Scientist: The target is a bacterial protein containing a DUF5615 domain. Its sequence is: MSNDNDLFIRLYLDEDVHGDLGKALRQQGYDVLTVNEAQKNGLSDLQQLEFATEQNRAIFTFNTVDFIELHLQYLTQSRSHSGILVSQQIPIKEAIRRLLLLLNRMTAEEIQGQLYWLPFS

The binder is an antibody Fv, starting from: VH: QVQLVESGGGVVQPGRSLRLSCAASGFTLSKGASHWVRQAPGKGLEWVAVMIGRRGSIDYVDSVKGRFTISRDNSKNTLYLQMNRLRAEDTAVYYCAREGHEREGVTGPDGLTNLNVWGQGTTVTVSS VL: DIQMTQSPSSLSASVGDRVTITCRASQGIYYFLGWYQQKPGKAPKRLIYAAKILDSGVPSRFSGSGSGTEFTLTISSVQPEDFVTYYCLQTLEYPYTFGGGTKVEIK

In silico complex, binder last:
């Protein structure tokens, strides 16, 4: 049983994310939950963010504009979440590569309450 | 009460080196993103470099790559900029700045909250 | 690199005037834009982050708007202390890039 949960980001993959991304991340040892696995299909973006936060998971999504606006809403309300990772719609192989770079660089504590735009390169 | 204080500026000849320091208080440098920004006399602001997080990921503006090195001493909570092979166009006031949003004692990089804390700057003059 | 085109480079106004400053990004940057004020001899001070969120302690006469590629800083009724220089900054990706600045001068 690991005591490193604060060191490693745990993920919640939004409904618009292909299941193969989750599989690739799990092969690398990351703790990943999808909307389908959680049986949370059809919830609003706010409800998905709330659920991810209850699970102490950062949400990953291609729905960039809506989740930026949710993040700004949280900031103005002095609410916190467990992290939001957003990306443009890009090929799954590239999304996996970018996400692995971020996950290797940052801890769960560092992403807490933050929105991060996935890095190019 | 979050504060950044730069030091190490001076007058140097082209080709020489200087090291700038930025001492931080009221927060931990390694838990966020720390930046150098410069301003040439009578000119606008130019972003120079960043160091991010505990791993210390780094990026630079192209005009200083290979000449400037950003570094950090976590035991002193101090950011550095080593400036080698200085040129006349490096003449500027150098600011350090912090990226982040203070919330419950945790800070990290968040480009939406961008550079919110600035030092008062230290002046570098490169002239023959 | 993302280029930020700030306009005008300078303007003249009287106390009480409405002042509008614009920045245009060379590509979409969503809400990754800040507005800064700089008094002579002083460090920049953040006024607005996330394109539209007013920083704590900043007077309500300042407001920001826009998203994507076009952004506006508005001072609804300029005061004597507002005749200084303003910059936008994009923070979507490194290198971060500033607009060229706008000097607001007393008429």
């Amino acid at each position: 049983m690991s005591n490193d949960n604060d060191l490693f980001i745990r993920l919640y993959l939004d409904e618009d994310v292909h299941g193969d991304l989750g599989k690739a991340l799990r092969q690398q040892g990351y703790d990943v939950l999808t909307v389908n696995e959680a049986q949370k299909n059809g919830l609003s973006d706010l409800q998905q963010l709330e659920f991810a936060t209850e699970q102490n998971r950062a949400i990953f999504t291609f729905n960039t504009v809506d989740f930026i606006e949710l993040h700004l809403q949280y900031l103005t309300q002095s609410r916190s979440h467990s992290g939001i990772l957003v990306s443009q719609q890009i090929p799954i192989k590239e999304a996996i590569r970018r996400l692995l770079l971020l996950l290797n660089r940052m801890t769960a504590e560092e992403i807490q309450g933050q929105l991060y735009w996935l890095p190019f390169s | 009460q979050v504060q950044l204080v730069e030091s190490g500026g001076g007058v140097v000849q082209p080709g020489r080196s200087l090291r700038l320091s930025c001492a931080a208080s009221g927060f931990t440098l390694s838990k966020g993103a720390s930046h150098w920004v410069r301003q040439a006399p009578g000119k606008g602001l130019e972003w120079v470099a960043v160091m991010i997080g505990r791993r210390g990921s780094i990026d630079y503006v192209d005009s200083v790559k290979g000449r400037f090195t950003i570094s950090r001493d976590n035991s002193k909570n101090t950011l550095y900029l080593q400036m080698n092979r200085l040129r006349a166009e490096d003449t500027a006031v150098y600011y350090c700045a912090r990226e982040g949003h203070e919330r419950e004692g945790v800070t990290g990089p968040d480009g939406l909250t961008n550079l919110n804390v600035w030092g008062q700057g230290t002046t570098v003059t490169v002239s023959s | 690199d993302i280029q930020m085109t700030q306009s005008p480079s300078s303007l003249s106004a009287s106390v009480g005037d409405r002042v509008t400053i614009t920045c245009r990004a060379s590509q979409g940057i969503y809400y990754f834009l800040g507005w800064y004020q700089q008094k002579p001899g002083k460090a920049p001070k953040r006024l607005i982050y996330a394109a539209k969120i007013l920083d704590s302690g900043v007077p309500s006469r300042f407001s920001g708007s826009g998203s994507g590629t076009e952004f506006t800083l508005t001072i609804s009724s300029v005061q004597p202390e507002d005749f200084v220089t303003y910059y936008c900054l994009q923070t979507l990706e490194y290198p971060y890039t500033f607009g060229g600045g706008t000097k607001v001068e007393i008429k």

Numbering runs sequentially along each chain. H: and L: mark heavy and light chain residues, and unprefixed residues are the target's. What is the site like?

Colleague: One part is a helical face bearing Ile68, Glu69 and Leu72. Beside it lies a strand running from Gln114 to Trp117, with Arg105, Met106 and Glu110 nearby. All the structures and binding effects here are computed rather than measured, so they may be mistaken.

Scientist: Take H:R54I/H:P109D/L:Y30L. H:Arg54 forms a salt bridge with Glu110, H:Pro109 rests on Met106, and L:Tyr30 covers Thr64, Val65, Ile68 and Trp117. Does this variant impair binding?

Colleague: Yes, predicted binding is impaired. H:Asp109 gains hydrogen bonds to Tyr116, but H:Ile54 only grazes Glu110 and L:Leu30 misses Val65. The lost charge pair or the smaller hydrophobic cover could be responsible.

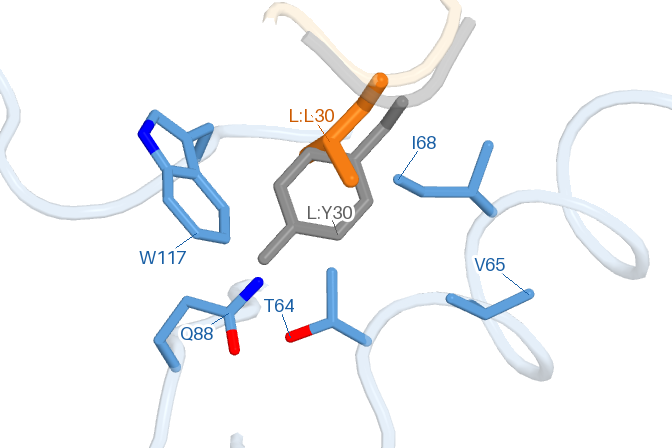
L:Y30L near Thr64, Val65, Ile68 and Trp117, with the old side chain gray, the new one orange and target residues blue. Each close-up shows one of several predicted models, with close polar atoms joined by dashes; the discussion ignores those that don't recur across predictions.

Scientist: Which direction does affinity move with H:R54K alone, at that Glu110 salt bridge?

Colleague: Nowhere much, in the prediction. Lysine keeps the positive charge, but a backbone hydrogen bond with Glu110 replaces the bridge, so that particular pairing seems dispensable. The starting design remains the incumbent.

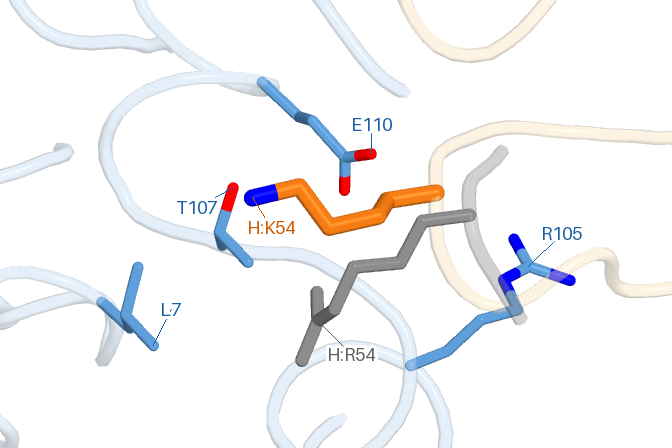
H:R54K beside Arg105, Thr107 and Glu110.

Scientist: H:Ser30 skims Glu110, while H:Leu112 sits against Ile68 and Leu115. How does H:S30D/H:L112Y bind compared with the incumbent?

Colleague: Far more weakly, as modelled, with no reliable pose from which to read contacts. Tyrosine may be too bulky between helix and strand, or aspartate may repel Glu110.

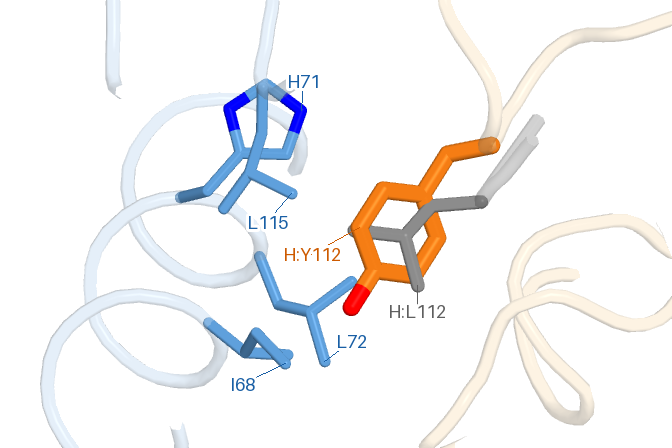
H:L112Y among Ile68, His71, Leu72 and Leu115.

Scientist: Tell me whether H:P109M, replacing the proline against Met106, improves affinity.

Colleague: Yes, predicted affinity improves, and this becomes the incumbent. H:Met109 lies against Tyr116 and makes backbone hydrogen bonds with Gln114 and Tyr116, although H:Leu112 loses Ile68. Proline has no backbone NH and restricts the loop, so replacing it plausibly helps the loop engage the strand while adding a longer nonpolar side chain.

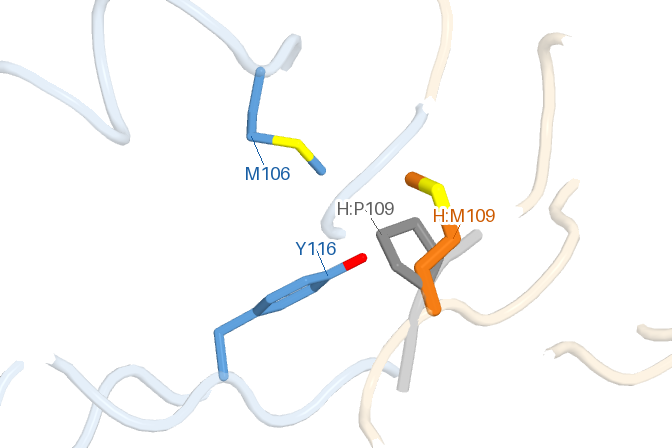
H:P109M with Met106 and Tyr116.

Scientist: H:Arg55 leans on Arg105, H:Thr107 brushes Gln114, and L:Leu92 contacts Trp117. With H:R55W/H:T107V/L:L92Y, is binding tightened or loosened?

Colleague: Loosened, by the look of the prediction. H:Trp55 spans Arg105 and Met106, H:Val107 makes a backbone hydrogen bond with Gln114, and the H:Arg54 bridge and H:Leu112 contact with Ile68 return. But L:Tyr92 has no stable contact, so losing leucine's fit against Trp117 may outweigh those gains.

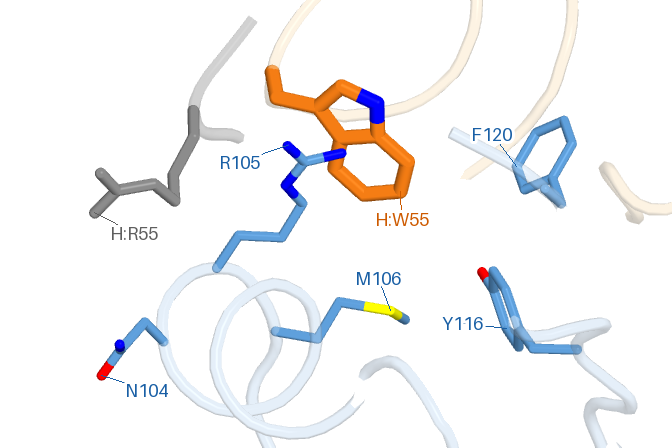
H:R55W near Arg105, Met106 and Tyr116.

Scientist: H:Glu102 has no lasting contact, and H:Thr107 only that brush with Gln114. Should we expect H:E102N/H:T107G to improve the binder?

Colleague: No, expect no meaningful change. Neither new residue holds on to the target, though H:Leu112 regains Ile68. These side chains probably contribute little, and we keep the incumbent.

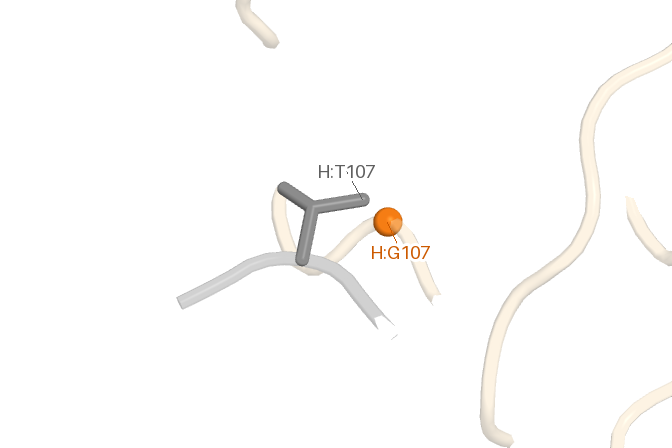
H:T107G, with no target residue close enough to be drawn.

Scientist: H:Met109 engages Gln114 and Tyr116, and L:Tyr30 spans the helix and Trp117. Does H:M109L/L:Y30G impair binding?

Colleague: Yes, predicted binding is severely impaired, and no dependable pose emerges. Glycine removes the whole ring covering that hydrophobic patch, which is the likelier cause, although branched leucine might also fit poorly at H:109.

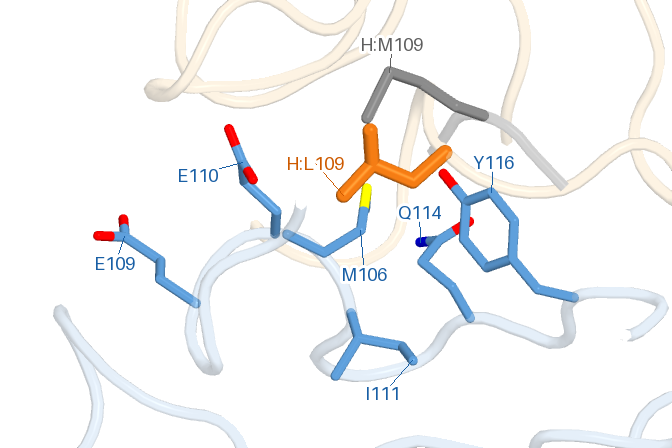
H:M109L near Met106, Gln114 and Tyr116.

Scientist: Next is H:R55D/H:R103Q/H:M109F. The old residues touch Arg105, the backbone of Arg79, and Gln114 and Tyr116, respectively. Which way does affinity move?

Colleague: Computed affinity stays put, as does the incumbent. H:Asp55 forms a salt bridge with Arg105, H:Arg54 regains its bridge to Glu110, and H:Gln103 disengages. H:Phe109 keeps the packing and backbone bond with Tyr116 but drops Gln114. Gains and losses may cancel.

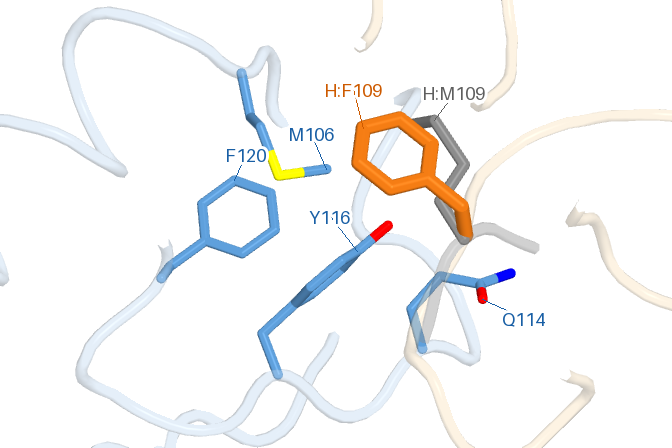
H:M109F with Met106, Gln114, Tyr116 and Phe120.

Scientist: H:Asp110 lies against Leu115 in the incumbent. Describe how the H:D110W variant binds by comparison.

Colleague: It is predicted to bind more weakly. Tryptophan contacts Met106 and Tyr116 instead of Leu115. Its large ring may be awkward to accommodate where the loop meets the strand, despite the added nonpolar surface.

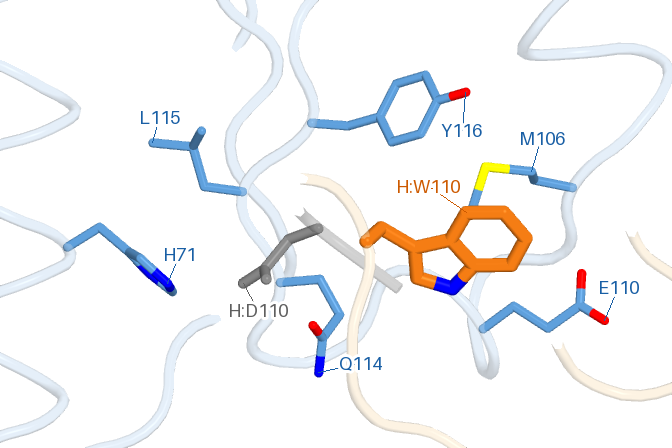
H:D110W near Met106, Leu115 and Tyr116.

Scientist: H:Arg103 bonds to the Arg79 backbone and H:Asp110 touches Leu115. L:Tyr31 lies along Ile68, Glu69 and Leu72, hydrogen bonding to Glu69. Does H:R103K/H:D110G/L:Y31R improve affinity?

Colleague: Yes, modelled affinity improves, giving a new incumbent. L:Arg31 keeps those helix contacts and forms a salt bridge with Glu69, its long stalk suiting the nonpolar neighbors and its tip the acid. H:Lys103 hydrogen bonds to Ser78. H:Gly110 scarcely meets the strand, perhaps making room, since H:Met109 now nestles against Gln114 and H:Leu112 against Ile68. Any of these mutations could contribute.

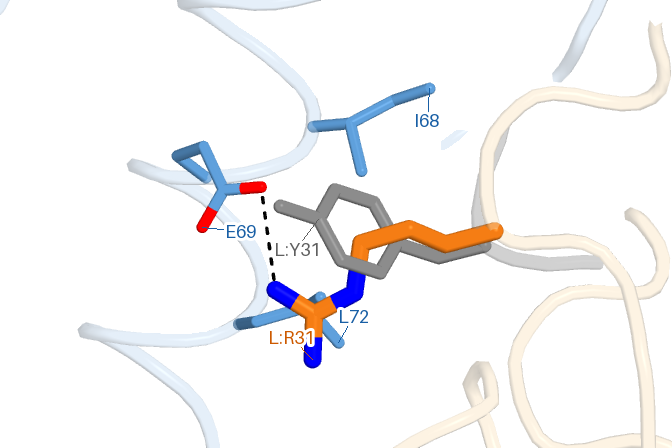
L:Y31R along Ile68, Glu69 and Leu72.

Scientist: L:Y30F takes the hydroxyl off the ring covering Thr64, Val65, Ile68 and Trp117. Is binding tightened or loosened?

Colleague: Seemingly neither, in the model. Phenylalanine keeps the same contacts, suggesting that the ring does the work. The incumbent keeps its tyrosine.

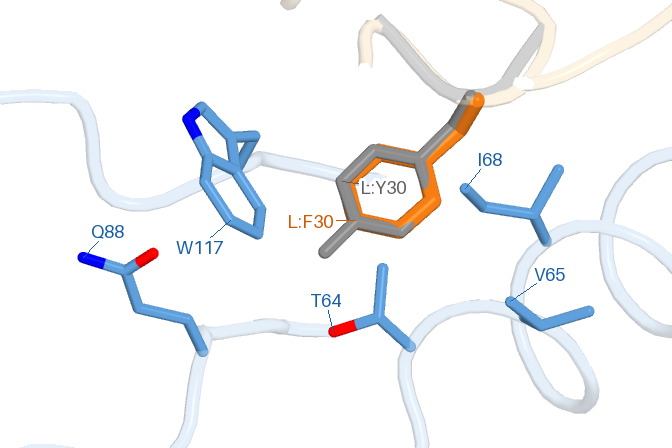
L:Y30F against Thr64, Val65, Ile68 and Trp117.

Scientist: H:Gly110 just skirts Leu115 and Tyr116, and L:Arg31 lies on the helix, paired with Glu69. If we introduce H:G110N/L:R31Y, should we expect improvement?

Colleague: No, expect a decline. H:Asn110 fits against Leu115 and Tyr116 and hydrogen bonds to Gln114 and the Leu115 backbone, but H:Met109 loses its hold on Gln114. L:Tyr31 trades the salt bridge for a hydrogen bond and misses Leu72. This supports glycine, arginine or both, without separating them.

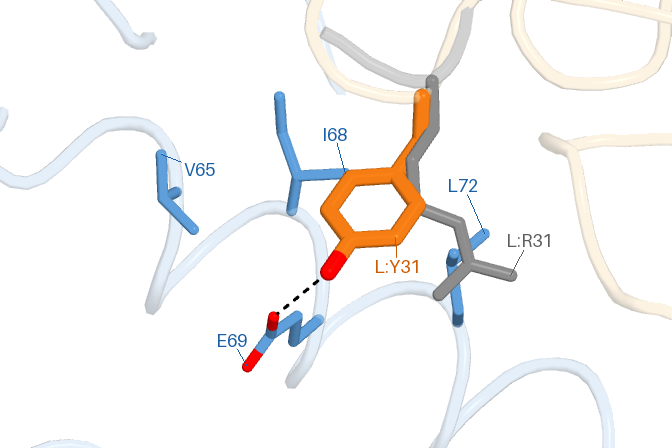
L:R31Y beside Val65, Ile68, Glu69 and Leu72.

Scientist: H:Arg55 now bonds to the Asn104 backbone as well as touching Arg105, while H:Glu102 remains unengaged. Does H:R55G/H:E102N impair binding?

Colleague: No, predicted binding is left intact. H:Gly55 merely grazes Glu110 and H:Asn102 finds no partner, so the arginine's contacts appear to be worth little. The incumbent stands.

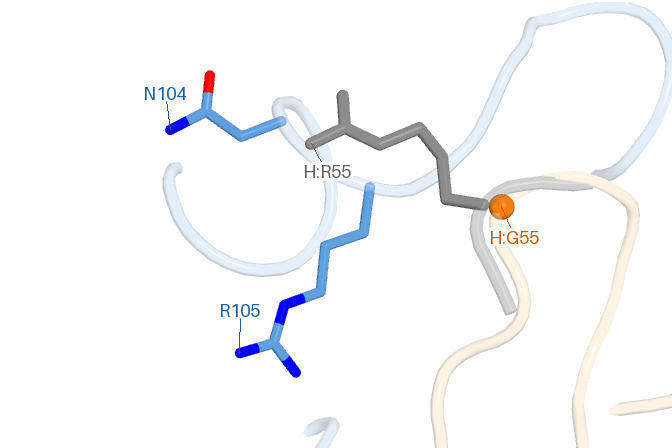
H:R55G near Asn104 and Arg105.

Scientist: And where does affinity go with H:R55F, replacing that same arginine beside Asn104 and Arg105?

Colleague: Essentially nowhere, by prediction, so it isn't carried forward. The ring settles against the target's Thr107 instead. With both glycine and phenylalanine tolerated, this position is probably peripheral.

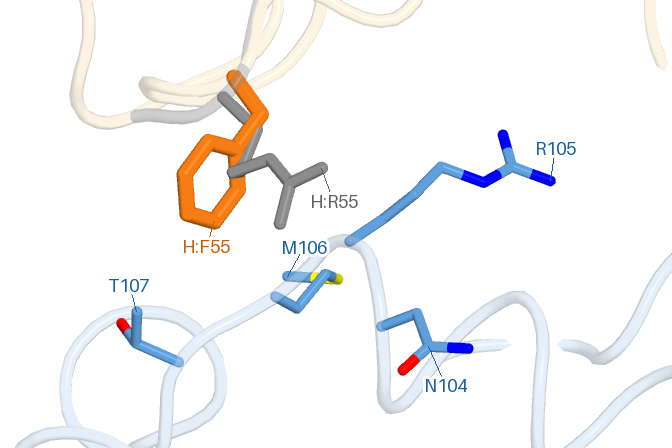
H:R55F near Asn104, Arg105, Met106 and Thr107.

Scientist: L:Glu93 has only glancing contact with Trp117 and Phe120. How does L:E93W compare with the incumbent?

Colleague: It is modelled to bind about as well, and the incumbent stays. Tryptophan spreads over Trp117, Pro119 and Phe120. That looks chemically suitable, so the contacts don't explain the lack of gain.

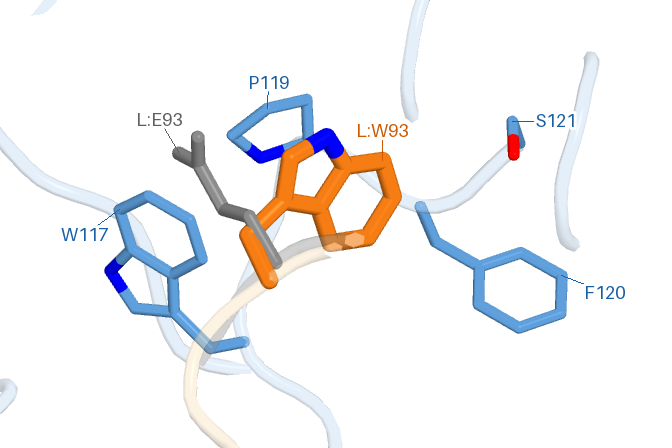
L:E93W with Trp117, Pro119 and Phe120.

Scientist: H:Ile52 hardly reaches Met106 and Tyr116, and H:Leu112 now rests on Ile68 and Leu72. Tell me whether H:I52E/H:L112I improves affinity.

Colleague: Yes, computed affinity improves, and this variant takes over as incumbent. H:Glu52 hydrogen bonds to Tyr116, whose hydroxyl suits a carboxylate. H:Ile112 touches the helix only lightly, L:Glu93 settles against Trp117, and H:Met109 loses its packing with Gln114. The new hydrogen bond is a plausible cause, but neither mutation is tested alone.

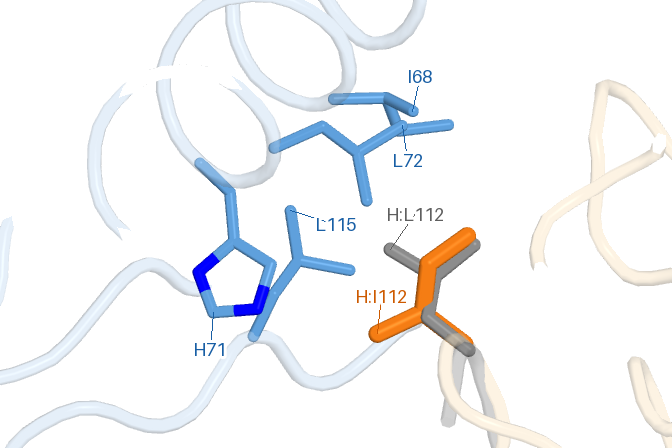
H:L112I among Ile68, His71, Leu72 and Leu115.

Scientist: H:Arg55 contacts Asn104 and Arg105, H:Gly108 skims Gln114, and L:Glu93 lies on Trp117. With H:R55D/H:G108Y/L:E93W, is binding tightened or loosened?

Colleague: Greatly loosened, the prediction says. H:Asp55 pairs with Arg105, H:Tyr108 reaches Leu75, and L:Trp93 covers Trp117 and Pro119. Yet H:Glu52 loses Tyr116, H:Arg54 its backbone bond with Glu110, and H:Met109 its contact with Met106. Since the other mutations appear in earlier neutral variants, I suspect that replacing flexible H:Gly108 distorts the loop.

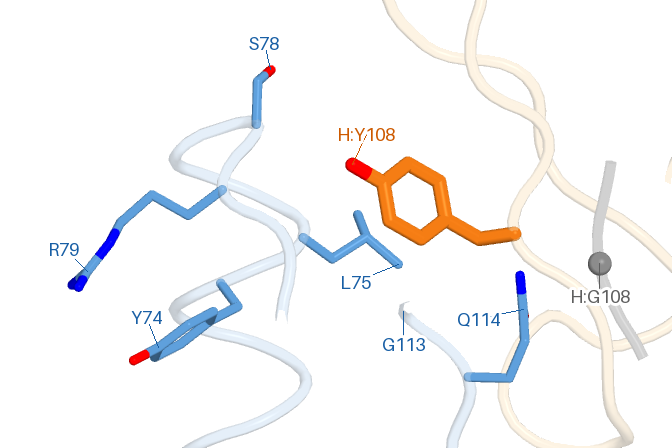
H:G108Y near Leu75, Ser78 and Gln114.

Scientist: Which design comes out best overall?

Colleague: The one carrying H:I52E/H:R103K/H:P109M/H:D110G/H:L112I/L:Y31R. It is predicted to bind far better than the start, with a confidently modelled interface. Its sequence is: VH: QVQLVESGGGVVQPGRSLRLSCAASGFTLSKGASHWVRQAPGKGLEWVAVMEGRRGSIDYVDSVKGRFTISRDNSKNTLYLQMNRLRAEDTAVYYCAREGHEKEGVTGMGGITNLNVWGQGTTVTVSS VL: DIQMTQSPSSLSASVGDRVTITCRASQGIYRFLGWYQQKPGKAPKRLIYAAKILDSGVPSRFSGSGSGTEFTLTISSVQPEDFVTYYCLQTLEYPYTFGGGTKVEIK

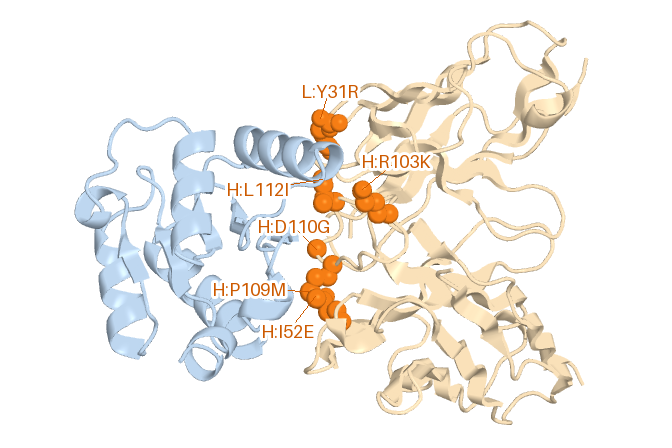
The final complex, with the target pale blue, the binder pale orange and side chains that differ from the start as orange spheres.

Scientist: So what does this target want from a binder?

Colleague: On the helical side, the predictions favor an aromatic ring at L:30 spanning Ile68 and Trp117, a long positive side chain at L:31 for Glu69, and leucine at L:92 against Trp117. At the strand, they favor methionine at H:109, resting on Met106 and Tyr116 and bonding through its backbone to Gln114. That is the only gain traced to a single mutation. The best design also has glycines at H:108 and H:110, an aliphatic residue at H:112, lysine at H:103 for Ser78, and glutamate at H:52 for Tyr116.

They argue against tryptophan at H:110. More tentatively, because the mutations come in groups, avoid tyrosine at H:108, H:112 or L:92, shrinking L:30, or removing the positive charge at H:54. Reworking H:55, H:102 or L:93 brings no predicted benefit, even where it adds contacts.